Scientist: The target is a DUF1330 domain-containing protein from Maritimibacter.

Target sequence: MGYEIEMRLWVRPGEDAGFQDYGSRTVAIMARHGARLLDVARPDAVNGPQEILRLRFPSQEAFGAYREDPALAALSDLRARVVKKTEVTA

Starting nanobody, numbered sequentially along the chain: QVQLQESGGGLVQAGGSLRLSCAASGGTSDIYILAWFRQAPGKAREFAAGIRVSDGSTDYEDSVKGRFTISRDNAKNTMYLQMNSLKPEDTAVYYCAALVIPVEGGTLKELVYQYWGKGTQVTVSS

Modelled complex:
């Protein structure tokens, strides 16, 4: 039981290293809110996402708390530089 | 915060052996996977071996299978990489890495690791 989400992330050209840094930092924050990583994919489709994460949080409220964590907000400049687009589905 | 310290690197002749160590400290109860990566001159950093803390299961890159053995001492929070039958192409900086989220799926080499050591040089002469 839990709140499962899928995150699809498009990476800006030339920002692979910064995106790995961003991903490392956000995963640590997700873990603090009880998230589990169910799967990772890195598709090679031209117009598709470069990374797909499947995650389970303990509850929708836990995901909400993650979304509002000040540590995540502190990454907003890094996110803007490295992430082109994010899609989240529940 | 998890801190990782590698040791055991050095110069060895081809066919020889080395054992690398990675001592973990700080938030070590948050570690779910420990891994070794390596970076040869002019190449991207690549996965060599990994071990799941929960059950001790391991995974290896094909080029090192049968020659390298990853192990862990749970009591000491220390991971080891026993490297046998070393070849010049094993020359690289070896990095210890830690993943701090529980994982159910995926291969260990595709995961994003959050904490890294500073690396230890391994040089294999012909």
């Amino acid at each position: 039981m839990g709140y499962e989400i899928e995150m699809r992330l498009w990476v800006r050209p030339g920002e692979d290293a910064g995106f790995q840094d961003y991903g490392s930092r956000t995963v640590a924050i997700m873990a603090r809110h009880g998230a589990r990583l169910l799967d990772v994919a890195r598709p090679d489709a031209v117009n598709g996402p470069q990374e797909i994460l499947r995650l389970r949080f303990p509850s929708q409220e836990a995901f909400g708390a993650y979304r509002e964590d000040p540590a995540l907000a502190a990454l907003s400049d890094l996110r803007a530089r490295v992430v082109k687009k994010t899609e989240v589905t529940a | 915060q998890v801190q990782l310290q590698e040791s055991g690197g050095g110069l060895v002749q081809a066919g020889g052996s080395l054992r690398l160590s990675c001592a973990a400290s700080g938030g070590t109860s948050d570690i779910y996977i420990l891994a070794w990566f390596r970076q040869a001159p002019g190449k991207a950093r690549e996965f060599a071996a990994g071990i799941r803390v929960s059950d001790g299961s391991t995974d290896y890159e094909d080029s090192v299978k049968g020659r390298f053995t990853i192990s862990r001492d749970n009591a000491k929070n220390t991971m080891y990489l026993q490297m046998n039958s070393l070849k010049p192409e094993d020359t690289a900086v070896y990095y210890c890495a830690a993943l701090v989220i529980p994982v159910e799926g995926g291969t260990l080499k595709e995961l994003v690791y959050q904490y890294w050591g500073k690396g230890t040089q391994v040089t294999v002469s012909s």

All structures and outcomes here are computed, so each verdict reflects a predicted interface and not a measured affinity.

What happens with tyrosine in place of Thr107 in the binder's CDR3?

Colleague: Predicted affinity is essentially unchanged. Neither residue keeps a steady contact with the target, so the added ring apparently finds nothing to hold. The starting design remains our baseline, the best so far.

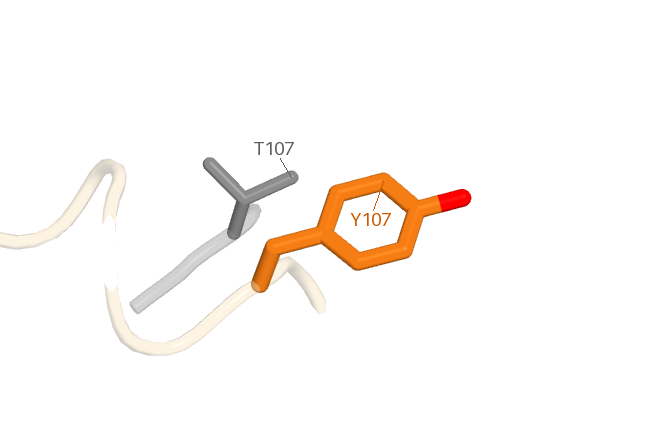
Tyrosine in place of Thr107, with no target residue near enough to draw; close-ups show old side chains in gray, new ones in orange and target residues in blue. Throughout, dashed lines are the polar contacts of just the one model drawn; the discussion ignores those that don't recur across predictions.

Scientist: And tryptophan in place of Ile101, in the same loop?

Colleague: That mutant is expected to be a much weaker binder. Ile101 nestles among the target's Val27, Ala31, Ala35, Arg36 and Leu37, a mostly hydrophobic patch where a helix meets a strand. Tryptophan yields no reliable pose, perhaps because its rings are too bulky.

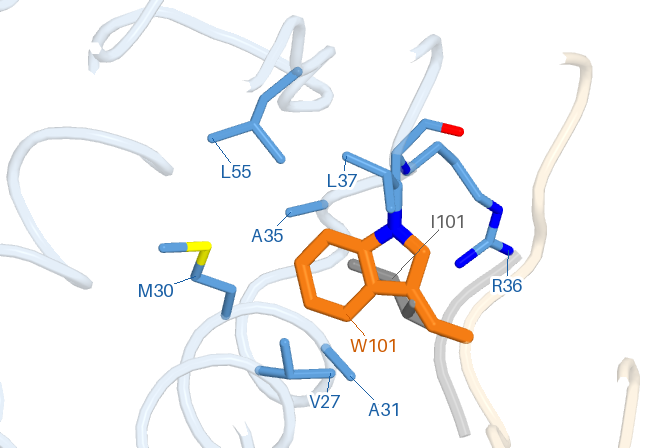
Tryptophan in place of Ile101, with target residues including Val27, Ala31 and Leu37.

Scientist: What about alanine in place of Ile101?

Colleague: It is predicted to bind far worse, and the binder cannot be placed with confidence. A lone methyl group probably leaves empty much of the space that isoleucine fills.

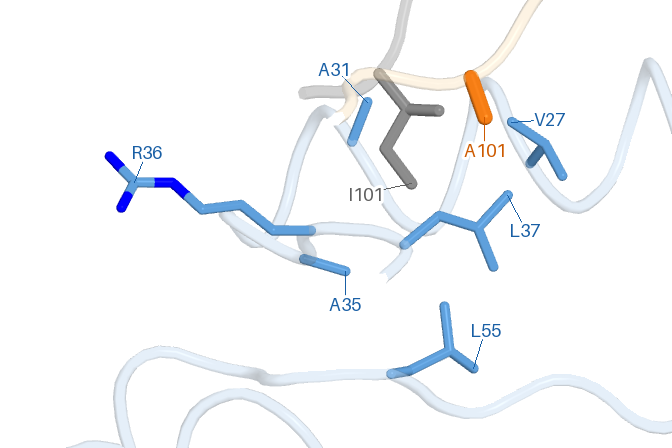
Alanine in place of Ile101, with the target's Val27, Ala31, Ala35 and Leu37.

Scientist: How does leucine in place of Ile101 fare?

Colleague: Predicted affinity is lower, though the drop is smaller than with alanine or tryptophan. The pose is again uncertain. Leucine matches isoleucine in size and hydrophobicity but branches farther from the backbone, which suggests that shape matters too.

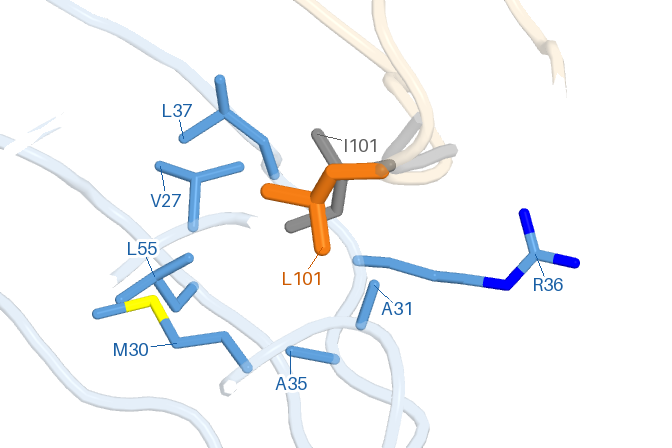
Leucine in place of Ile101, with target residues including Val27, Met30 and Leu37.

Scientist: And glutamine in place of Ile101?

Colleague: The substitution is predicted to be very damaging, and no trustworthy pose emerges. Burying an amide against the target's Val27 and Leu37 would plausibly cost it hydrogen bonds to water with little in return. The baseline keeps Ile101.

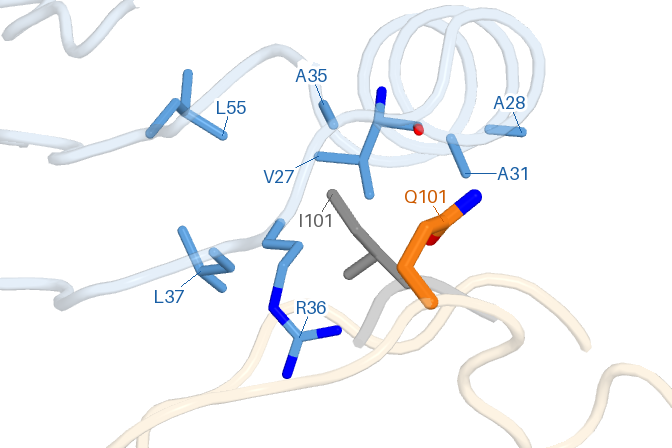
Glutamine in place of Ile101, laid onto the earlier pose, with target residues including Val27, Ala28 and Leu37.

Scientist: Suppose the mutant combines tyrosine in place of Thr107 with aspartate in place of Glu110, both in CDR3.

Colleague: The pair is predicted to strengthen binding greatly, and this becomes the baseline. Tyr107 still has no lasting contact, and Asp110 keeps the backbone hydrogen bond that glutamate makes to the target's Arg42. What is new is a hydrogen bond from the backbone of binder Gly106 to target Asp39. Since tyrosine alone changes little, the shorter acidic side chain may be helping the loop settle, although we have no mutant with aspartate alone.

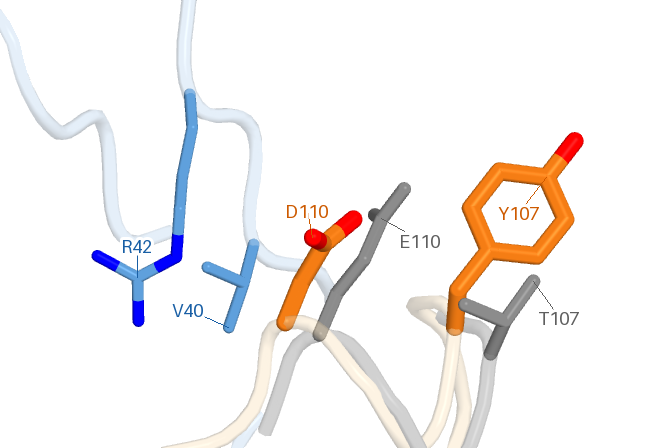
Aspartate in place of Glu110 and tyrosine in place of Thr107, with the target's Val40 and Arg42.

Scientist: What does serine in place of Leu111, also in CDR3, do to that design?

Colleague: Predicted affinity is much higher, so the baseline now carries Ser111 too. Leucine only grazes the target's Leu37, Val40 and Arg42, whereas serine hydrogen-bonds to Arg42 through its backbone. The pose also shifts. The binder's Gln1 meets target Arg25, its Val100 meets Ala28, and its Asp30 forms a salt bridge with Arg32. Meanwhile the backbone hydrogen bonds from binder Gly105, Gly106 and Asp110 to target Leu38, Asp39 and Arg42, respectively, disappear. A small polar residue here may let the binder sit better along the helix.

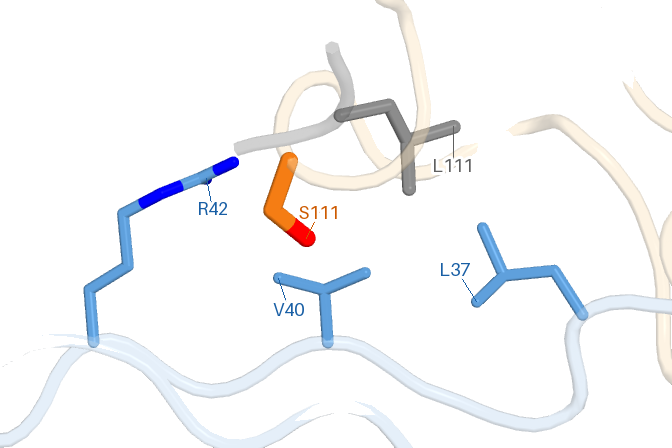
Serine in place of Leu111, with the target's Leu37, Val40 and Arg42.

Scientist: Take tyrosine in place of Pro102 together with threonine in place of Ser111.

Colleague: These CDR3 substitutions are predicted to be tolerated, with no clear gain, so the baseline stands. Like proline, Tyr102 lies against the target's Arg36 and makes a backbone-to-backbone hydrogen bond with Leu37, a bond that needs no particular side chain. Thr111 loses the bond to Arg42 and only brushes that residue and Val40, while binder Val100 adds contact with target Val27. The changes could each be neutral or could offset one another.

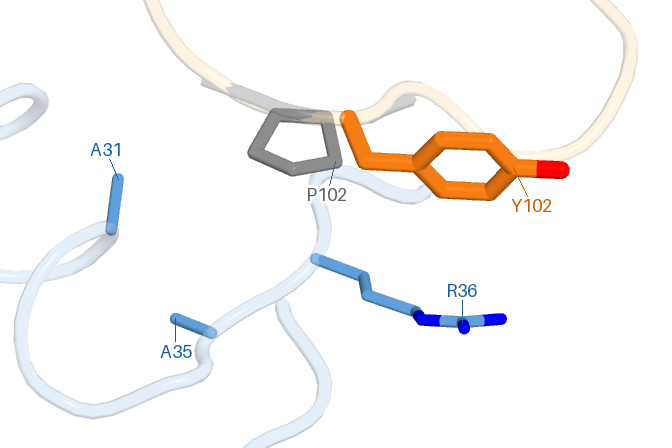
Tyrosine in place of Pro102, with the target's Ala31, Ala35 and Arg36.

Scientist: What about asparagine in place of Arg52 in CDR2, with threonine in place of Tyr107?

Colleague: This mutant is expected to bind about as well as the baseline. Neither position engages the target steadily, before or after. That supports the idea that Tyr107 contributes little, though it stays because this mutant is not carried forward.

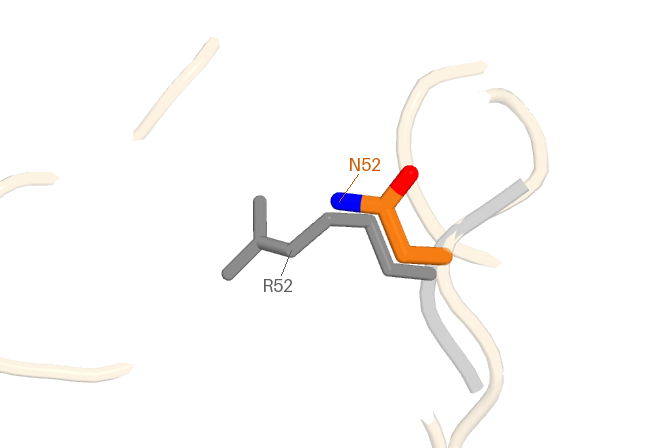
Asparagine in place of Arg52, with no target residue close enough to draw.

Scientist: And lysine in place of Ile101, plus isoleucine in place of Val112, both in CDR3?

Colleague: Together they are predicted to weaken binding severely. In the baseline, Ile101 fills its hydrophobic patch and Val112 rests on the target's Leu37, but the mutant has no dependable pose. A charge in that patch is the likelier culprit, given the other results at 101, yet the effect of Ile112 cannot be separated out.

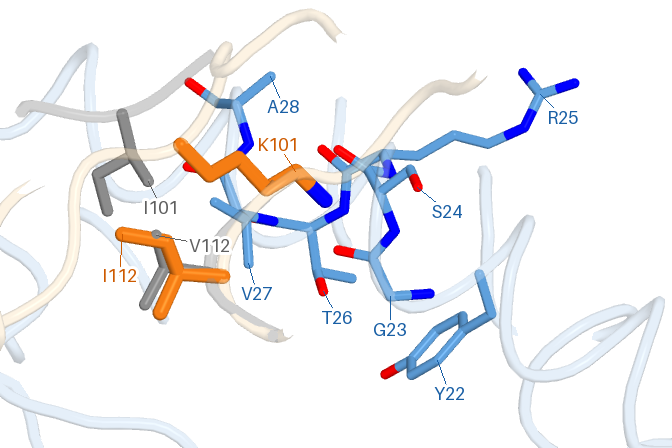
Lysine in place of Ile101 and isoleucine in place of Val112, laid onto the earlier pose, with target residues Tyr22 through Ala28.

Scientist: How about threonine in place of Val53 in CDR2?

Colleague: Predicted affinity hardly moves. The substitution trades a methyl for a hydroxyl at a position where neither side chain has a persistent target contact. The baseline keeps valine.

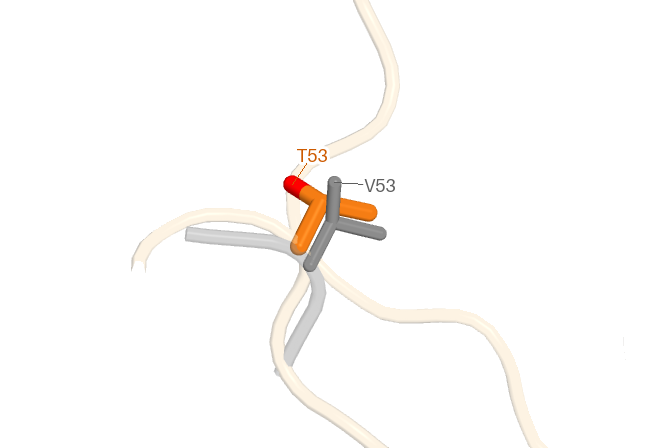
Threonine in place of Val53, with no target residue within drawing range.

Scientist: Consider threonine in place of Ile101 with aspartate in place of Glu104, in CDR3.

Colleague: That is expected to be a far weaker binder. Thr101 still reaches the target's Val27 and Leu37 but loses Ala31, Ala35 and Arg36. Asp104 retains what glutamate has: contact with Arg36 and Leu38, salt bridges to Arg36 and Arg56, and a backbone bond with Leu37. Binder Ser111 even gains a hydrogen bond to the backbone of target Val40. The lost contacts point toward the smaller, more polar Thr101, without clearing Asp104.

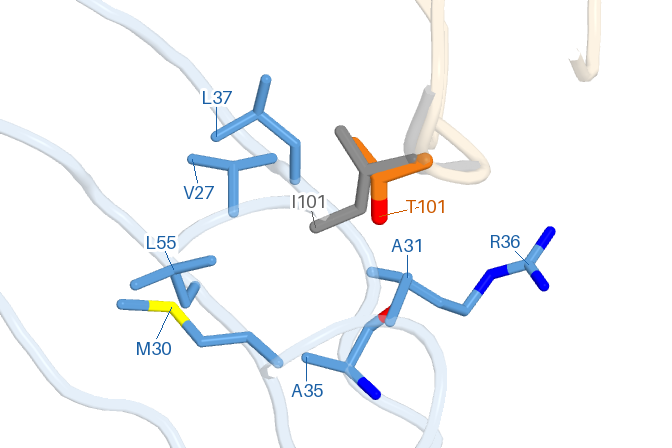
Threonine in place of Ile101, with target residues including Val27, Ala31 and Leu37.

Scientist: What comes of glycine in place of Ser54 in CDR2?

Colleague: It is predicted to be neutral, and the baseline is unchanged. Neither residue holds on to the target. Elsewhere, binder Ser111 gains the bond to the backbone of target Val40, and the salt bridge from binder Asp30 to target Arg32 drops out, with no evident net effect.

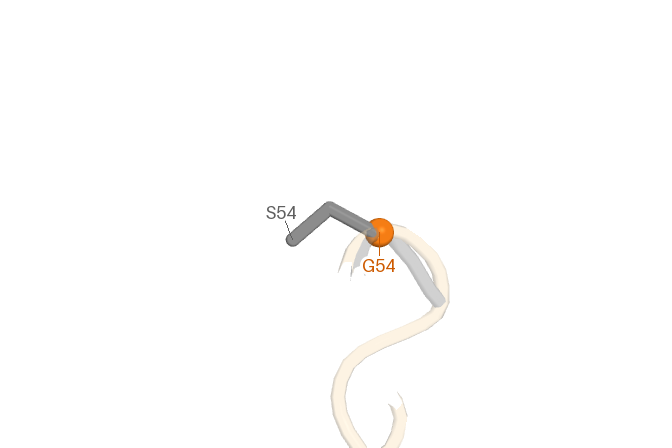
Glycine in place of Ser54, with no target residue near enough to show.

Scientist: And leucine in place of Tyr32 in CDR1?

Colleague: The mutant is predicted to bind much as the baseline does, and is not adopted. Tyrosine only skims the target's Ala31, and leucine makes no steady contact. Binder Gln1 also leaves target Arg25. Both contacts seem peripheral in this design.

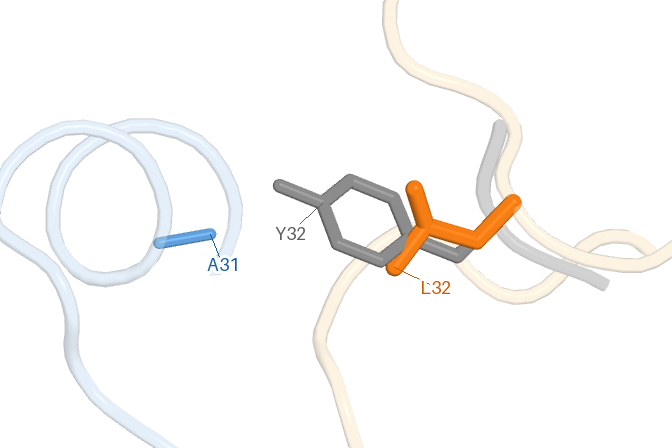
Leucine in place of Tyr32, with the target's Ala31.

Scientist: What about alanine in place of Ser111 in CDR3?

Colleague: Predicted affinity is far lower. Serine's backbone bond to the target's Arg42 gives way to a faint touch, binder Asp30 loses target Arg32, and binder Val100 loses target Ala28. The Arg42 bond alone is an unlikely explanation, since the threonine mutant also lacks it. Serine and threonine share a hydroxyl that alanine and leucine lack, so that group may help position the loop. Serine stays.

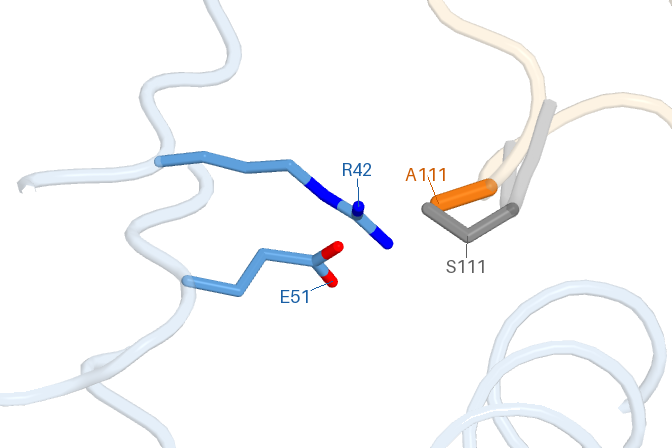
Alanine in place of Ser111, with the old binder laid onto the new pose and the target's Arg42 and Glu51 drawn.

Scientist: How does tryptophan in place of Ile101 fare on the current baseline?

Colleague: It is again predicted to be highly damaging. Isoleucine's fit between the target's helix and strand is replaced by an uncertain pose. The shift that comes with Ser111 apparently makes no room for so large a residue.

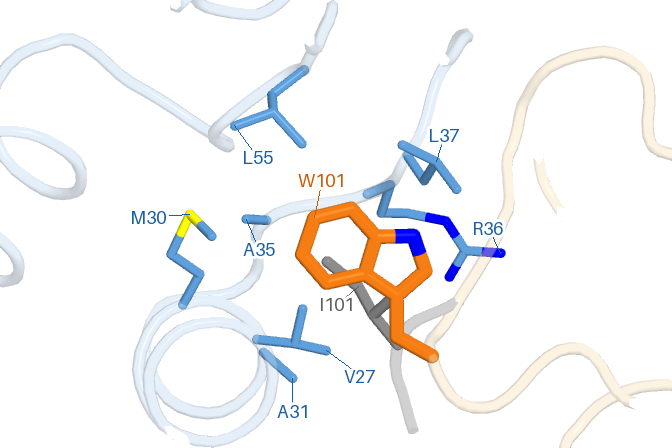
Tryptophan in place of Ile101, with target residues including Met30, Ala35 and Leu55.

Scientist: And next door, asparagine in place of Val100?

Colleague: That is predicted to weaken binding sharply. Valine sits against Ala28 on the target's helix, while asparagine merely skirts Ser24, Val27, Ala28 and Ala31. The binder also loses the Asp30 salt bridge and the bond from its Gln114 backbone to target Ser24, although Ser111 gains the Val40 bond. A polar amide seems a poor match for this largely nonpolar face, and the baseline keeps valine.

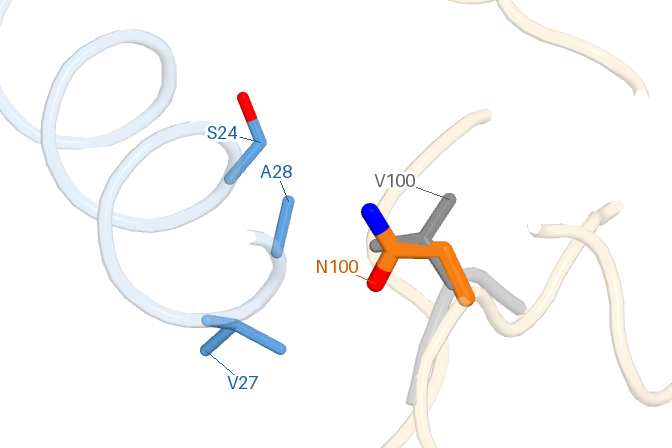
Asparagine in place of Val100, with the target's Ser24, Val27 and Ala28.

Scientist: What happens with serine in place of Leu99, near the start of CDR3?

Colleague: The substitution is predicted to be advantageous, and this mutant becomes the baseline. Neither residue has a steady target contact, so the effect is presumably indirect, perhaps through the loop's shape. Binder Tyr32 now settles against target Ala31, and binder Lys109 and Ser111 both hydrogen-bond to the backbone of target Val40. The Asp30 salt bridge is lost, so it appears dispensable.

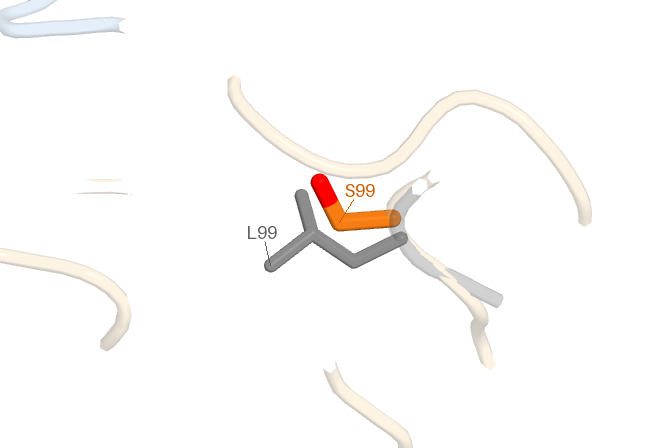
Serine in place of Leu99, with no target residue close enough to appear.

Scientist: And phenylalanine in place of Tyr32 in CDR1, with arginine in place of Val100 in CDR3?

Colleague: The mutant is predicted to bind worse, so the baseline holds. Phe32 keeps the contact with the target's Ala31, and Arg100 keeps that with Ala28. Binder Gln1 gains a hydrogen bond to target Asp21, while binder Gln114 loses its backbone bond to target Gln20. A long, charged residue may suit the helix less well than valine, but these contacts do not settle which substitution is responsible.

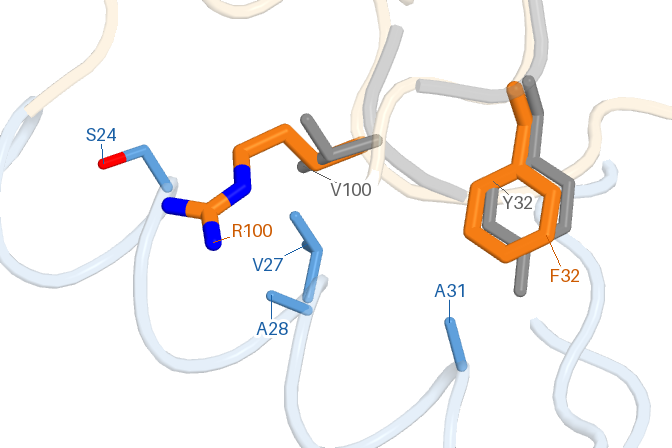
Arginine in place of Val100 and phenylalanine in place of Tyr32, with the target's Ser24, Val27, Ala28 and Ala31.

Scientist: Which design is best overall?

Colleague: The one carrying Ser99, Tyr107, Asp110 and Ser111. Its modelled interface is confident, and it is expected to be a much stronger binder than the starting nanobody.

Its sequence is: QVQLQESGGGLVQAGGSLRLSCAASGGTSDIYILAWFRQAPGKAREFAAGIRVSDGSTDYEDSVKGRFTISRDNAKNTMYLQMNSLKPEDTAVYYCAASVIPVEGGYLKDSVYQYWGKGTQVTVSS

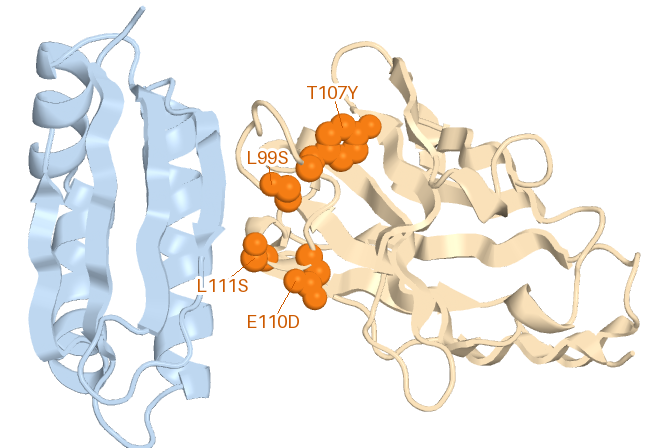
The whole final complex, with the target in pale blue, the binder in pale orange and side chains that differ from the start as orange spheres.

Scientist: So what does this target want from a binder?

Colleague: The predictions favor a CDR3 that spans the target's helix and the neighboring strand. At its center is isoleucine at binder position 101, against target Val27, Ala31, Ala35, Arg36 and Leu37, with a compact hydrophobic residue at 100 against Ala28. Binder positions 102 and 104 pair with the backbone of target Leu37, which Val103 and Val112 also contact. An acidic side chain at 104 meets target Arg36 and Arg56, binder Lys109 forms a salt bridge with Asp39, and binder Gln114 and Tyr115 lie along the helix near Ser24, though none of these is tested in isolation.

They also favor a small hydroxyl-bearing residue at binder position 111, near target Val40 and Arg42, serine over leucine at 99, and probably aspartate at 110. Position 107 and the CDR2 positions tried seem to matter little. What they disfavor is any tested replacement of Ile101, even leucine, as well as asparagine and possibly arginine at 100, and alanine or leucine at 111.